# Nanobody design against a Cloacimonadota laccase domain-containing protein

A surface rich in arginine poses an awkward chemical problem: its long, charged side chains are flexible and well hydrated, so a binder has to make up for the water it displaces. The site considered here, on the laccase domain-containing protein of a Cloacimonadota bacterium, spreads such side chains across helices and loops, among other polar residues and a few nonpolar ones. All structures and binding outcomes described here are computed, and none comes from an experiment.

Target sequence: MKTWLHLGEKTPDYRRVMSAQDDIRIGGKIIPKGRTVIAEQIAGAGIHVCSEADGGAGWGDHSQIAGVDALITSVPGQYLLVRTADCYPVLLQDAQNRAVAAIHSGREGTRLNIVGKTVRVLQDEYGILPAEITAHIGAGICARHYEVDEATWESFNTSLKEMGCAADAAPAGSRHLDLRLAIFRQLIAAGIPFYDIEQQFVCTLESAVHHSYRRDRTSNRQMNLIGLEYE

Starting nanobody (VHH, 120 residues): QVQLQESGGGLVQPGGSLRLSCAASGSTSDIDEMGWYRQAPGKQREQVATINVLGITDYADSVKGRFTISRDNAKNTVYLQMNSLKPEDTAVYYCNASWLIGGEILKESWGQGTQVTVSS

Backbone model:
């Protein structure tokens, strides 16, 4: 088994792929829609462990996986898709290719520690130790551009402090959230070694090649995928 | 809670023109983007054109230069001007509106669709 993953940009665009007849094309690789699983992404901390029957969820008449923002699979030839425009995609790869995870971590999912919870499910379901995981943090909105209201700022930072993952380095009165730093600290707290956390360090709002809702008020999304493949 | 009503479909000869309208009603204050999608028999629905509250447009390659999306700032209405129509443009055309709840959750609403038929 080997793992394949992709942290997306504007092309291919989720909305265009969703409405097209063709399978997903990324470079020279073609990924069948029938082998891809799409999360509903409700800004929560729900996690679904996929089965063979989940292939194609979110395409045609097959519903997306309801109520979750993270997916896990151990099914060979199955791919997980989460979509983003400012929220952070986090892809988890196992050193022995036993399972993979795709996580949508936005403001609320980060406040609820969806990434830490997903690491725990990998351990509980597959015996995968956090030290055996490589995490990939994709592009998302940076703290410079992510101002929120005071109640949201206080709630978020209180939750992060309670879990030992404080990410409120900005001066008092600044209502900016640093989702990337919070996610990074949550992965560390979950037991992933810092040298196994790969980060793009790309702000979607500042990048001309990423979709950003805050910048463009668009329904278009990056496609972020991870899957298990036969060698 | 957002209701979309399409109009302007019909039968037209190749090379002809049609103008589709989509009026939004109900809880329209938070709509971020509106657009047109189409579905031909036996095919999946495809994006045709979108326009957001900032005036940013996006077009499918197959319609660029022939179709123009526009909006009426006062009426929560979008239009699709379709020129140089071809038989392959025959489809049911659906209006879509989308917005974010809490800045994170994408919601959308669809119209009932209007038939466009291009035939000789």
């Amino acid at each position: 088994m080997k793992t394949w993953l992709h942290l997306g940009e504007k092309t291919p665009d989720y909305r265009r792929v969703m409405s097209a007849q063709d399978d997903i094309r990324i470079g020279g690789k073609i990924i069948p829609k029938g082998r891809t699983v799409i999360a509903e992404q409700i800004a929560g901390a729900g996690i679904h462990v996929c089965s063979e029957a989940d292939g194609g969820a979110g395409w045609g008449d097959h519903s997306q996986i309801a109520g979750v923002d993270a997916l896990i699979t151990s099914v060979p030839g199955q791919y997980l898709l989460v979509r983003t425009a400012d929220c952070y995609p986090v892809l988890l790869q196992d050193a022995q290719n036993r399972a993979v995870a795709a996580i949508h971590s936005g403001r609320e999912g980060t406040r609820l520690n969806i990434v830490g919870k997903t690491v725990r499910v990998l351990q509980d379901e597959y015996g995968i130790l956090p030290a055996e995981i490589t995490a990939h943090i994709g592009a998302g909105i940076c703290a410079r551009h992510y101002e929120v209201d005071e109640a949201t700022w206080e709630s978020f930072n209180t939750s992060l402090k309670e879990m030992g993952c404080a990410a409120d380095a900005a001066p008092a009165g600044s209502r900016h959230l640093d989702l990337r730093l919070a996610i990074f600290r949550q992965l560390i707290a979950a037991g992933i070694p810092f040298y196994d956390i790969e980060q793009q360090f790309v702000c979607t709002l500042e990048s001309a090649v990423h979709h950003s809702y805050r910048r463009d008020r668009t329904s278009n999304r990056q496609m972020n995928l991870i899957g298990l493949e036969y060698e | 809670q957002v209701q979309l009503q399409e109009s302007g479909g019909g039968l037209v000869q190749p090379g002809g023109s049609l103008r589709l309208s989509c009026a939004a009603s109900g809880s329209t204050s938070d709509i971020d983007e509106m657009g047109w999608y189409r579905q031909a028999p036996g095919k999946q629905r495809e994006q045709v054109a979108t326009i957001n509250v900032l005036g940013i447009t996006d077009y499918a390659d197959s319609v660029k230069g022939r179709f123009t999306i526009s909006r009426d700032n006062a009426k929560n209405t979008v239009y699709l001007q379709m020129n140089s129509l071809k038989p392959e443009d025959t489809a049911v055309y659906y209006c879509n509106a989308s917005w974010l709840i809490g800045g994170e959750i994408l919601k959308e609403s669809w119209g009932q669709g209007t038939q466009v038929t291009v035939s000789s």

Residues are numbered sequentially along each chain, with no antibody numbering scheme. In the starting model, all three binder CDRs meet the target loop that runs from Tyr213 to Ser219, and CDR3 also reaches target Ile42, Ala43 and Arg107. The binder's framework, along with parts of CDR2 and CDR3, lies against the target stretch from Arg15 to Gln21. Each variant is made from the working design, meaning the best design so far, and is compared with it.

1. The L100A variant, altered in CDR3, is predicted to bind more strongly than the starting design. Alanine still rests against target Tyr213, as leucine does. Elsewhere, the hydrogen bond to target Ser219 passes from binder Glu33 to Ser98, and binder Glu104 gains contact with target Cys87, while CDR3 loses backbone-mediated hydrogen bonds with target Arg107 and Glu108. The smaller side chain may let the loop settle more comfortably, although these exchanges point to no single cause. L100A enters the working design.

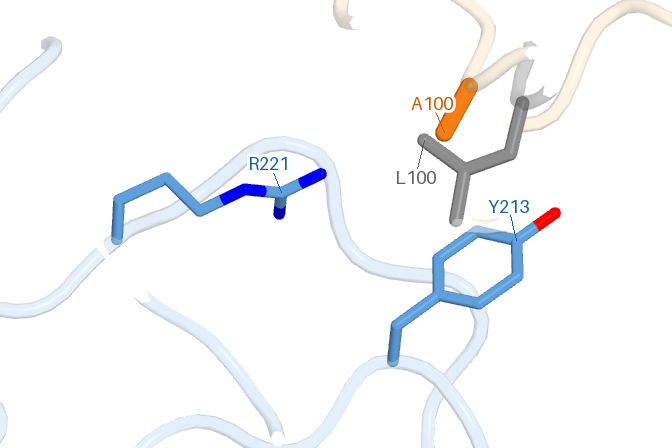
L100A beside target Tyr213 and Arg221, with the old side chain in gray, the new one in orange and target residues in blue. In every panel, a dashed line is a polar contact in that particular model; the discussion ignores those that don't recur across predictions.

2. Against the target, the S98W form is predicted to perform worse than the working design. Binder Ser98, in CDR3, hydrogen-bonds to target Ser219, whereas tryptophan only leans on it. Binder Asn96 also loses its hydrogen bond to target Arg15, and binder Leu106 and Asp32 lose packing against target Ser219 and Arg217, respectively. The bulky indole probably displaces its neighbours, at a cost that a new contact between binder Leu54 and target Arg217 does not repay. Serine stays.

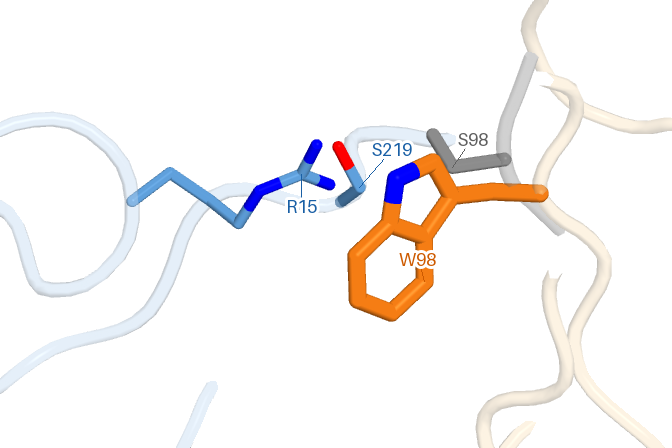
S98W with target Arg15 and Ser219.

3. Judged against the working design, L54M and L106D together confer greatly diminished predicted binding. Beforehand, binder Leu54 in CDR2 lies against target Asp216, and binder Leu106 in CDR3 against target Ser219. The variant cannot be placed reliably on the target, so its contacts are unknown. Putting a charge at a packing position could carry a desolvation cost, but the effects of the two mutations cannot be separated. Both leucines are kept.

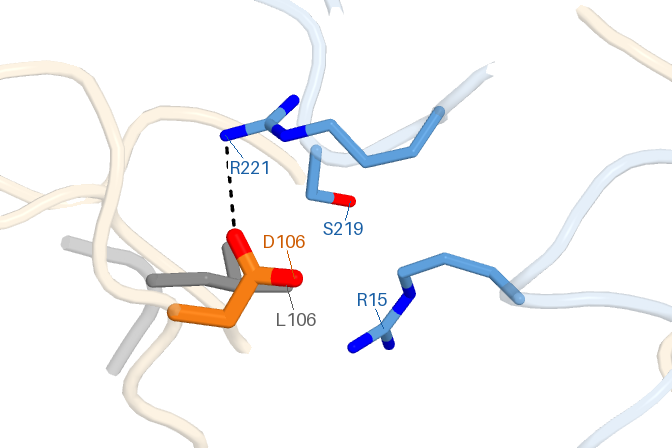
L106D with target Arg15, Ser219 and Arg221.

4. Following D32Q in CDR1, computed affinity decreases relative to the working design. Binder Asp32 hydrogen-bonds to target Tyr213, forms a salt bridge with target Arg217 and packs against both. Glutamine preserves the interactions with the tyrosine but gives up those with the arginine. This suggests that the negative charge supplies something a neutral amide cannot, and the mutation is set aside.

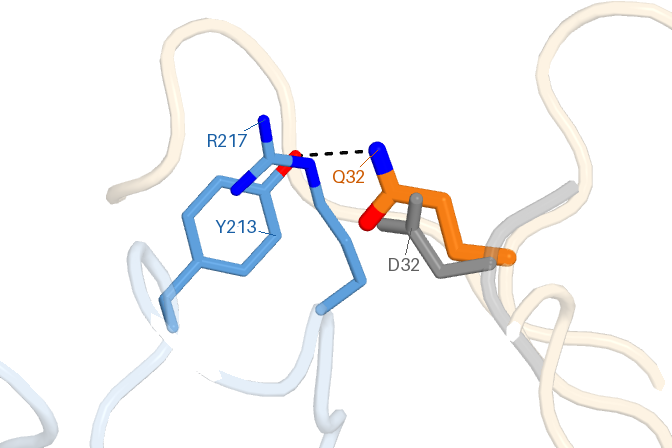
D32Q with target Tyr213 and Arg217.

5. With G103E in CDR3, the binder is predicted to outperform the working design. Glycine only grazes target Tyr213 and Arg221. Glutamate lays its side chain against Tyr213 and forms a salt bridge with target Arg214. It appears to suit this spot because its methylene groups can meet the aromatic ring while its carboxylate reaches the positive charge. G103E is carried forward alongside L100A.

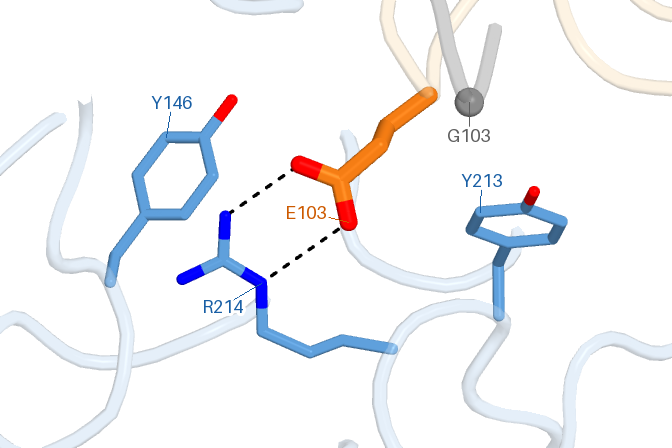
G103E with target Tyr146, Tyr213 and Arg214.

6. The binder is modified through S98A and E108H, both in CDR3, and its modelled affinity falls. In the current working design, binder Ser98 only brushes target Ser219, and alanine makes similarly faint contact with target Arg15 and Ser219. Binder Glu108 has a salt bridge to Arg15, which histidine replaces with a hydrogen bond and packing. Losing that charge pair is a plausible cause, though neither mutation is tested alone. Neither is adopted.

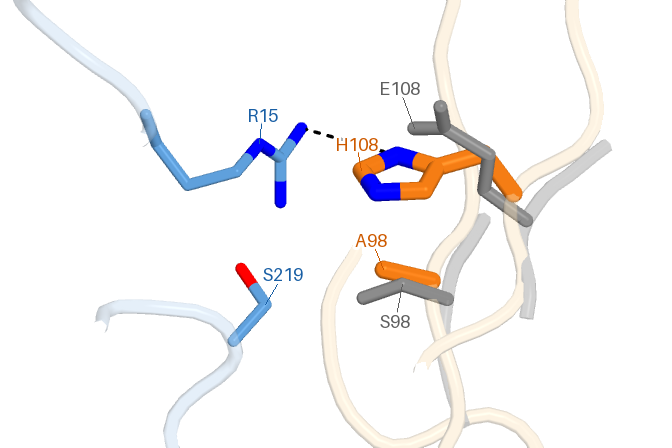
S98A and E108H with target Arg15 and Ser219.

7. The E104K variant is expected to bind far less strongly than the working design. Binder Glu104, in CDR3, nestles among target Ala43, Cys87, Gly106 and Arg107. It hydrogen-bonds to the backbone of target Arg107 and Glu108 and forms a salt bridge with Arg107. With lysine, no dependable bound arrangement emerges. A site offering backbone amides and an arginine seems well matched to a carboxylate, whereas lysine cannot accept those hydrogen bonds and brings a repelling charge. Glutamate remains.

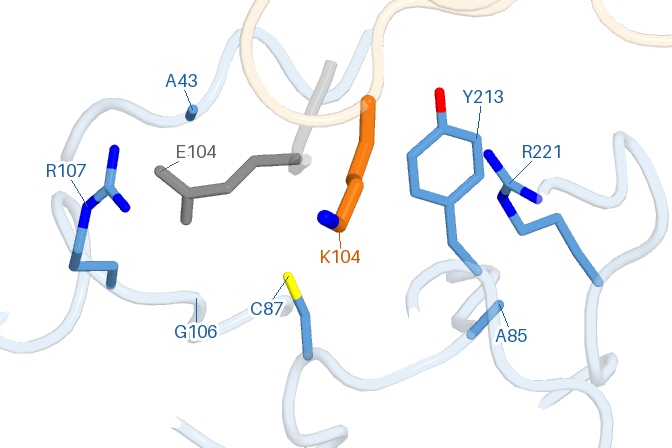
E104K among target residues including Ala43, Cys87, Gly106 and Arg107.

8. The D30S form performs about on a par with the working design in the predictions. Binder Asp30, in CDR1, makes only glancing contact with target Arg217, and serine has no persistent partner on the target. An acidic residue that is merely near an arginine apparently contributes little. The working design is unchanged.

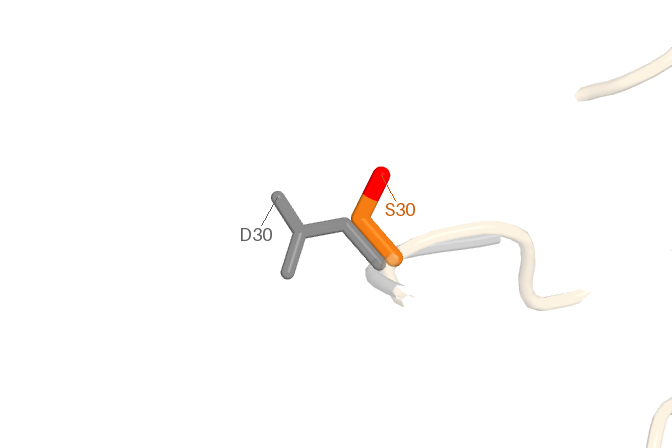
D30S, with no target residue close enough to be drawn.

9. Compared with the working design, D58E and S98T jointly confer improved predicted binding. In CDR2, binder Asp58 forms a salt bridge with target Arg16, while the longer glutamate hydrogen-bonds to target Asn220 instead. In CDR3, threonine, with its extra methyl group, turns a marginal contact with target Ser219 into packing. Binder Leu54 also gains contact with target Arg217, and binder Ile56 recovers its starting contact with target Asp216. A closer fit along this target loop may explain the gain, but neither mutation can be credited individually. Both join the working design.

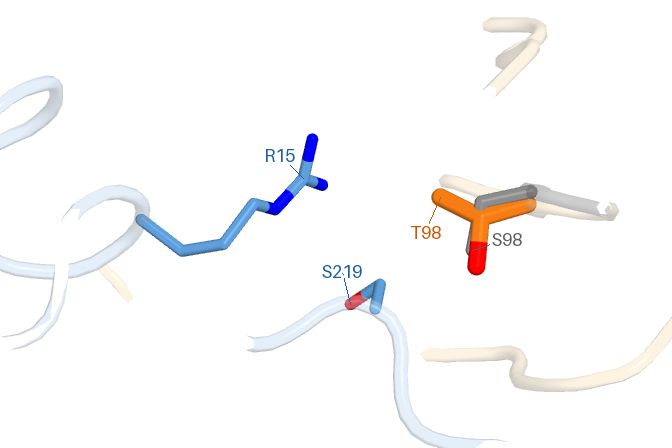
S98T with target Arg15 and Ser219.

10. After N52Y in CDR2, predicted affinity decreases sharply from that of the working design. Binder Asn52 hydrogen-bonds to the backbone of target Asp216, whereas tyrosine bonds to target Asn220. Binder Glu58 loses its own bond to Asn220, and binder Leu54 and Ile56 lose their packing against target Arg217 and Asp216, respectively. The ring is probably too large to let CDR2 lie close to the target loop. The mutation is dropped.

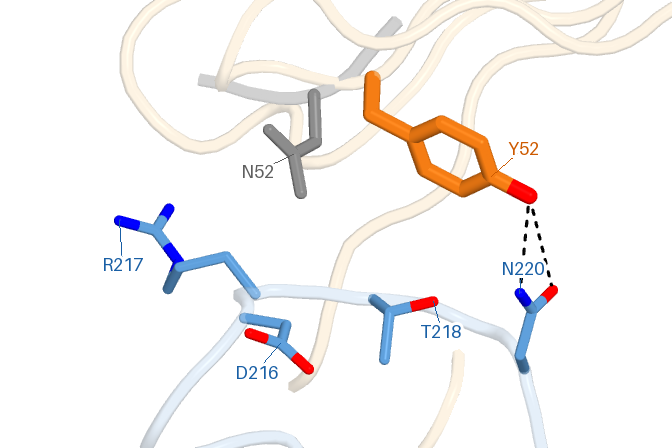
N52Y with target Asp216, Arg217, Thr218 and Asn220.

11. With E103W, the binder is predicted to underperform the working design by a wide margin. Tryptophan at this CDR3 position packs against target Tyr213 and Arg214, but the glutamate's salt bridge to Arg214 is gone. Binder Leu54 and Ile56 again let go of target Arg217 and Asp216, while framework Lys43 and Gln47 pick up contacts with target Gln21 and Ser19. Lost charge pairing and a shift in the binder's seating may both contribute. Glu103 is retained.

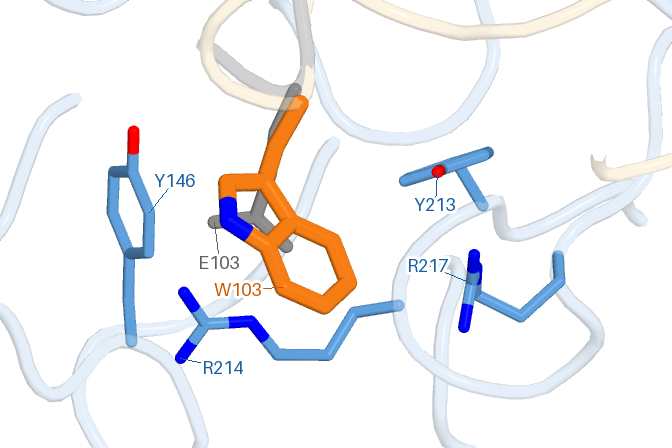
E103W with target Tyr146, Tyr213, Arg214 and Arg217.

12. V53I modifies CDR2, and computed affinity holds roughly steady. Valine and isoleucine both rest against target Arg217, although neighbouring binder Leu54 loses its contact with that residue in the variant. The extra carbon seems to redistribute packing without improving it, so the working design keeps valine.

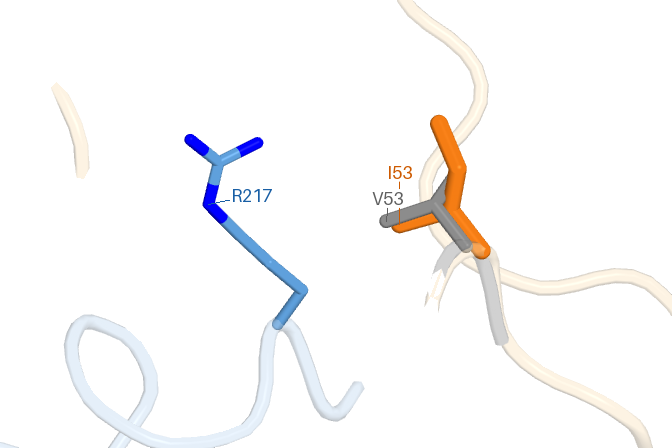
V53I with target Arg217.

13. The D32F variant is modelled as binding less strongly than the working design. Phenylalanine spreads from CDR1 across target Tyr213, Arg217, Thr218 and Ser219, but makes neither the aspartate's hydrogen bond to Tyr213 nor its salt bridge to Arg217. Binder Asn52 gains a hydrogen bond to the backbone of target Arg217, while binder Ile56, Asn96 and Thr98 lose their respective contacts with target Asp216, Arg15 and Ser219. Broader packing appears to be a poor exchange for the carboxylate, and aspartate stays.

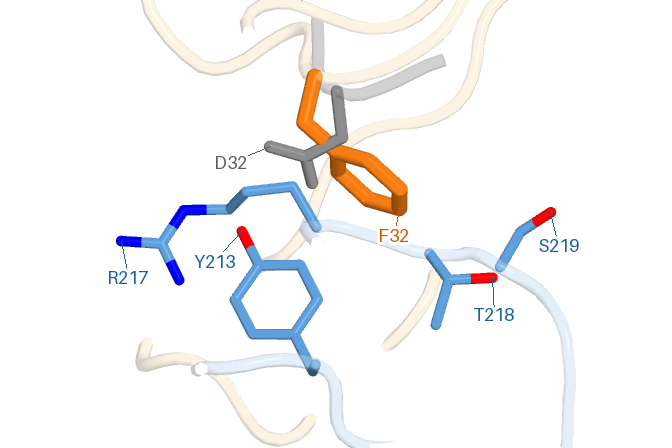
D32F with target Tyr213, Arg217, Thr218 and Ser219.

14. Against the target, the N52T form is predicted to perform better than the working design. Threonine keeps the hydrogen bond that asparagine makes from CDR2 to the backbone of target Asp216, and framework Gln47 regains a backbone hydrogen bond with target Ser19. Unlike tyrosine, a compact polar residue may allow CDR2 to stay close, though the unchanged local contact does not explain the advantage over asparagine. N52T is carried forward.

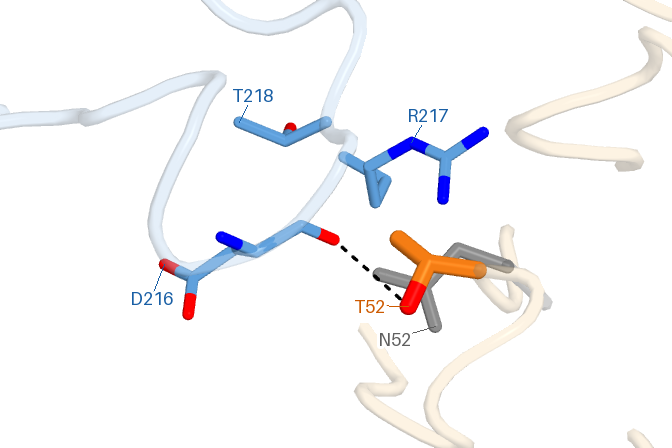
N52T with target Asp216, Arg217 and Thr218.

15. Judged against the working design, D32W confers much weaker predicted binding. Like aspartate, tryptophan at this CDR1 position hydrogen-bonds to target Tyr213 and packs against it and target Arg217, but it cannot form the salt bridge. Binder Glu33 gains contact with target Thr218, and binder Thr52 loses its bond to the backbone of target Asp216. Glutamine, phenylalanine and tryptophan all forfeit the same charge pair, making it the likely common cause, and the disturbance to CDR2 may add to the penalty here. Asp32 is kept.

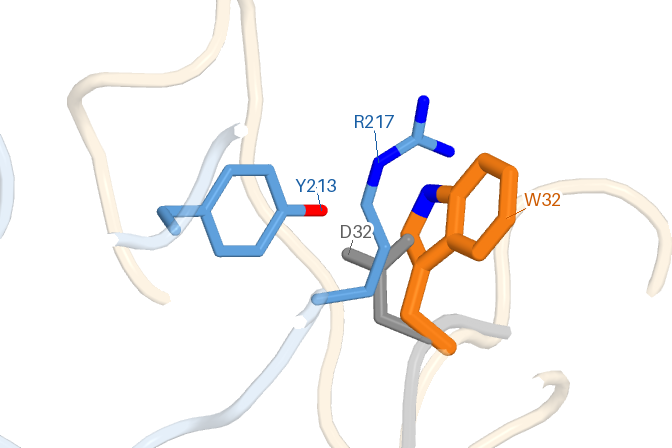
D32W with target Tyr213 and Arg217.

The best design overall is variant 14, which carries N52T, D58E, S98T, L100A and G103E. It is predicted to bind far better than the starting nanobody, and its interface is modelled with confidence.

Final sequence: QVQLQESGGGLVQPGGSLRLSCAASGSTSDIDEMGWYRQAPGKQREQVATITVLGITEYADSVKGRFTISRDNAKNTVYLQMNSLKPEDTAVYYCNATWAIGEEILKESWGQGTQVTVSS

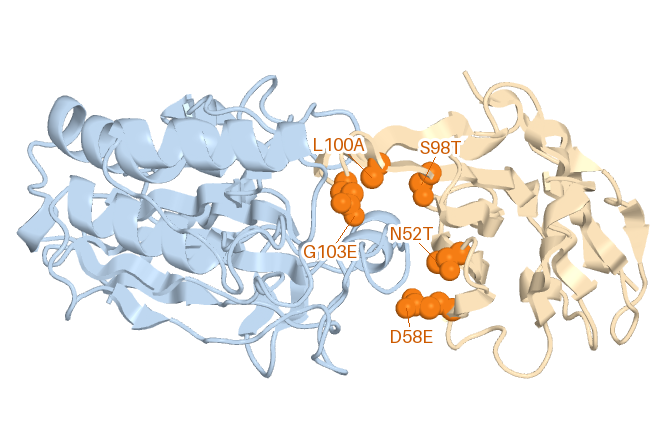
The final complex, with the target in pale blue, the binder in pale orange and the side chains that differ from the start as orange spheres.

For this target, the predictions favor carboxylates positioned to pair with particular arginines. Binder Asp32 pairs with target Arg217, binder Glu103 with target Arg214, and binder Glu104 with target Arg107 and the adjoining backbone. The pairing of binder Glu108 with target Arg15 probably belongs in this group, though the evidence comes from a double mutation. Placement seems to matter more than overall charge, since binder Asp30 can become serine with little predicted effect.

Around these pairs, the predictions favor compact binder side chains: threonine at 52 to hydrogen-bond to the target backbone, and alanine at 100 against target Tyr213. Binder Glu58 and Thr98, which meet target Asn220 and Ser219, are supported only as a combination. Aliphatic residues at binder positions 53, 54, 56, 105 and 106 supply packing, with valine and isoleucine about equivalent at 53, and positions 56 and 105 untested. The changes to avoid are neutralizing or reversing the paired acids, combining L54M with L106D, and placing large aromatic rings at binder positions 32, 52, 98 or 103, where they touch the target but cost polar interactions and neighbouring contacts.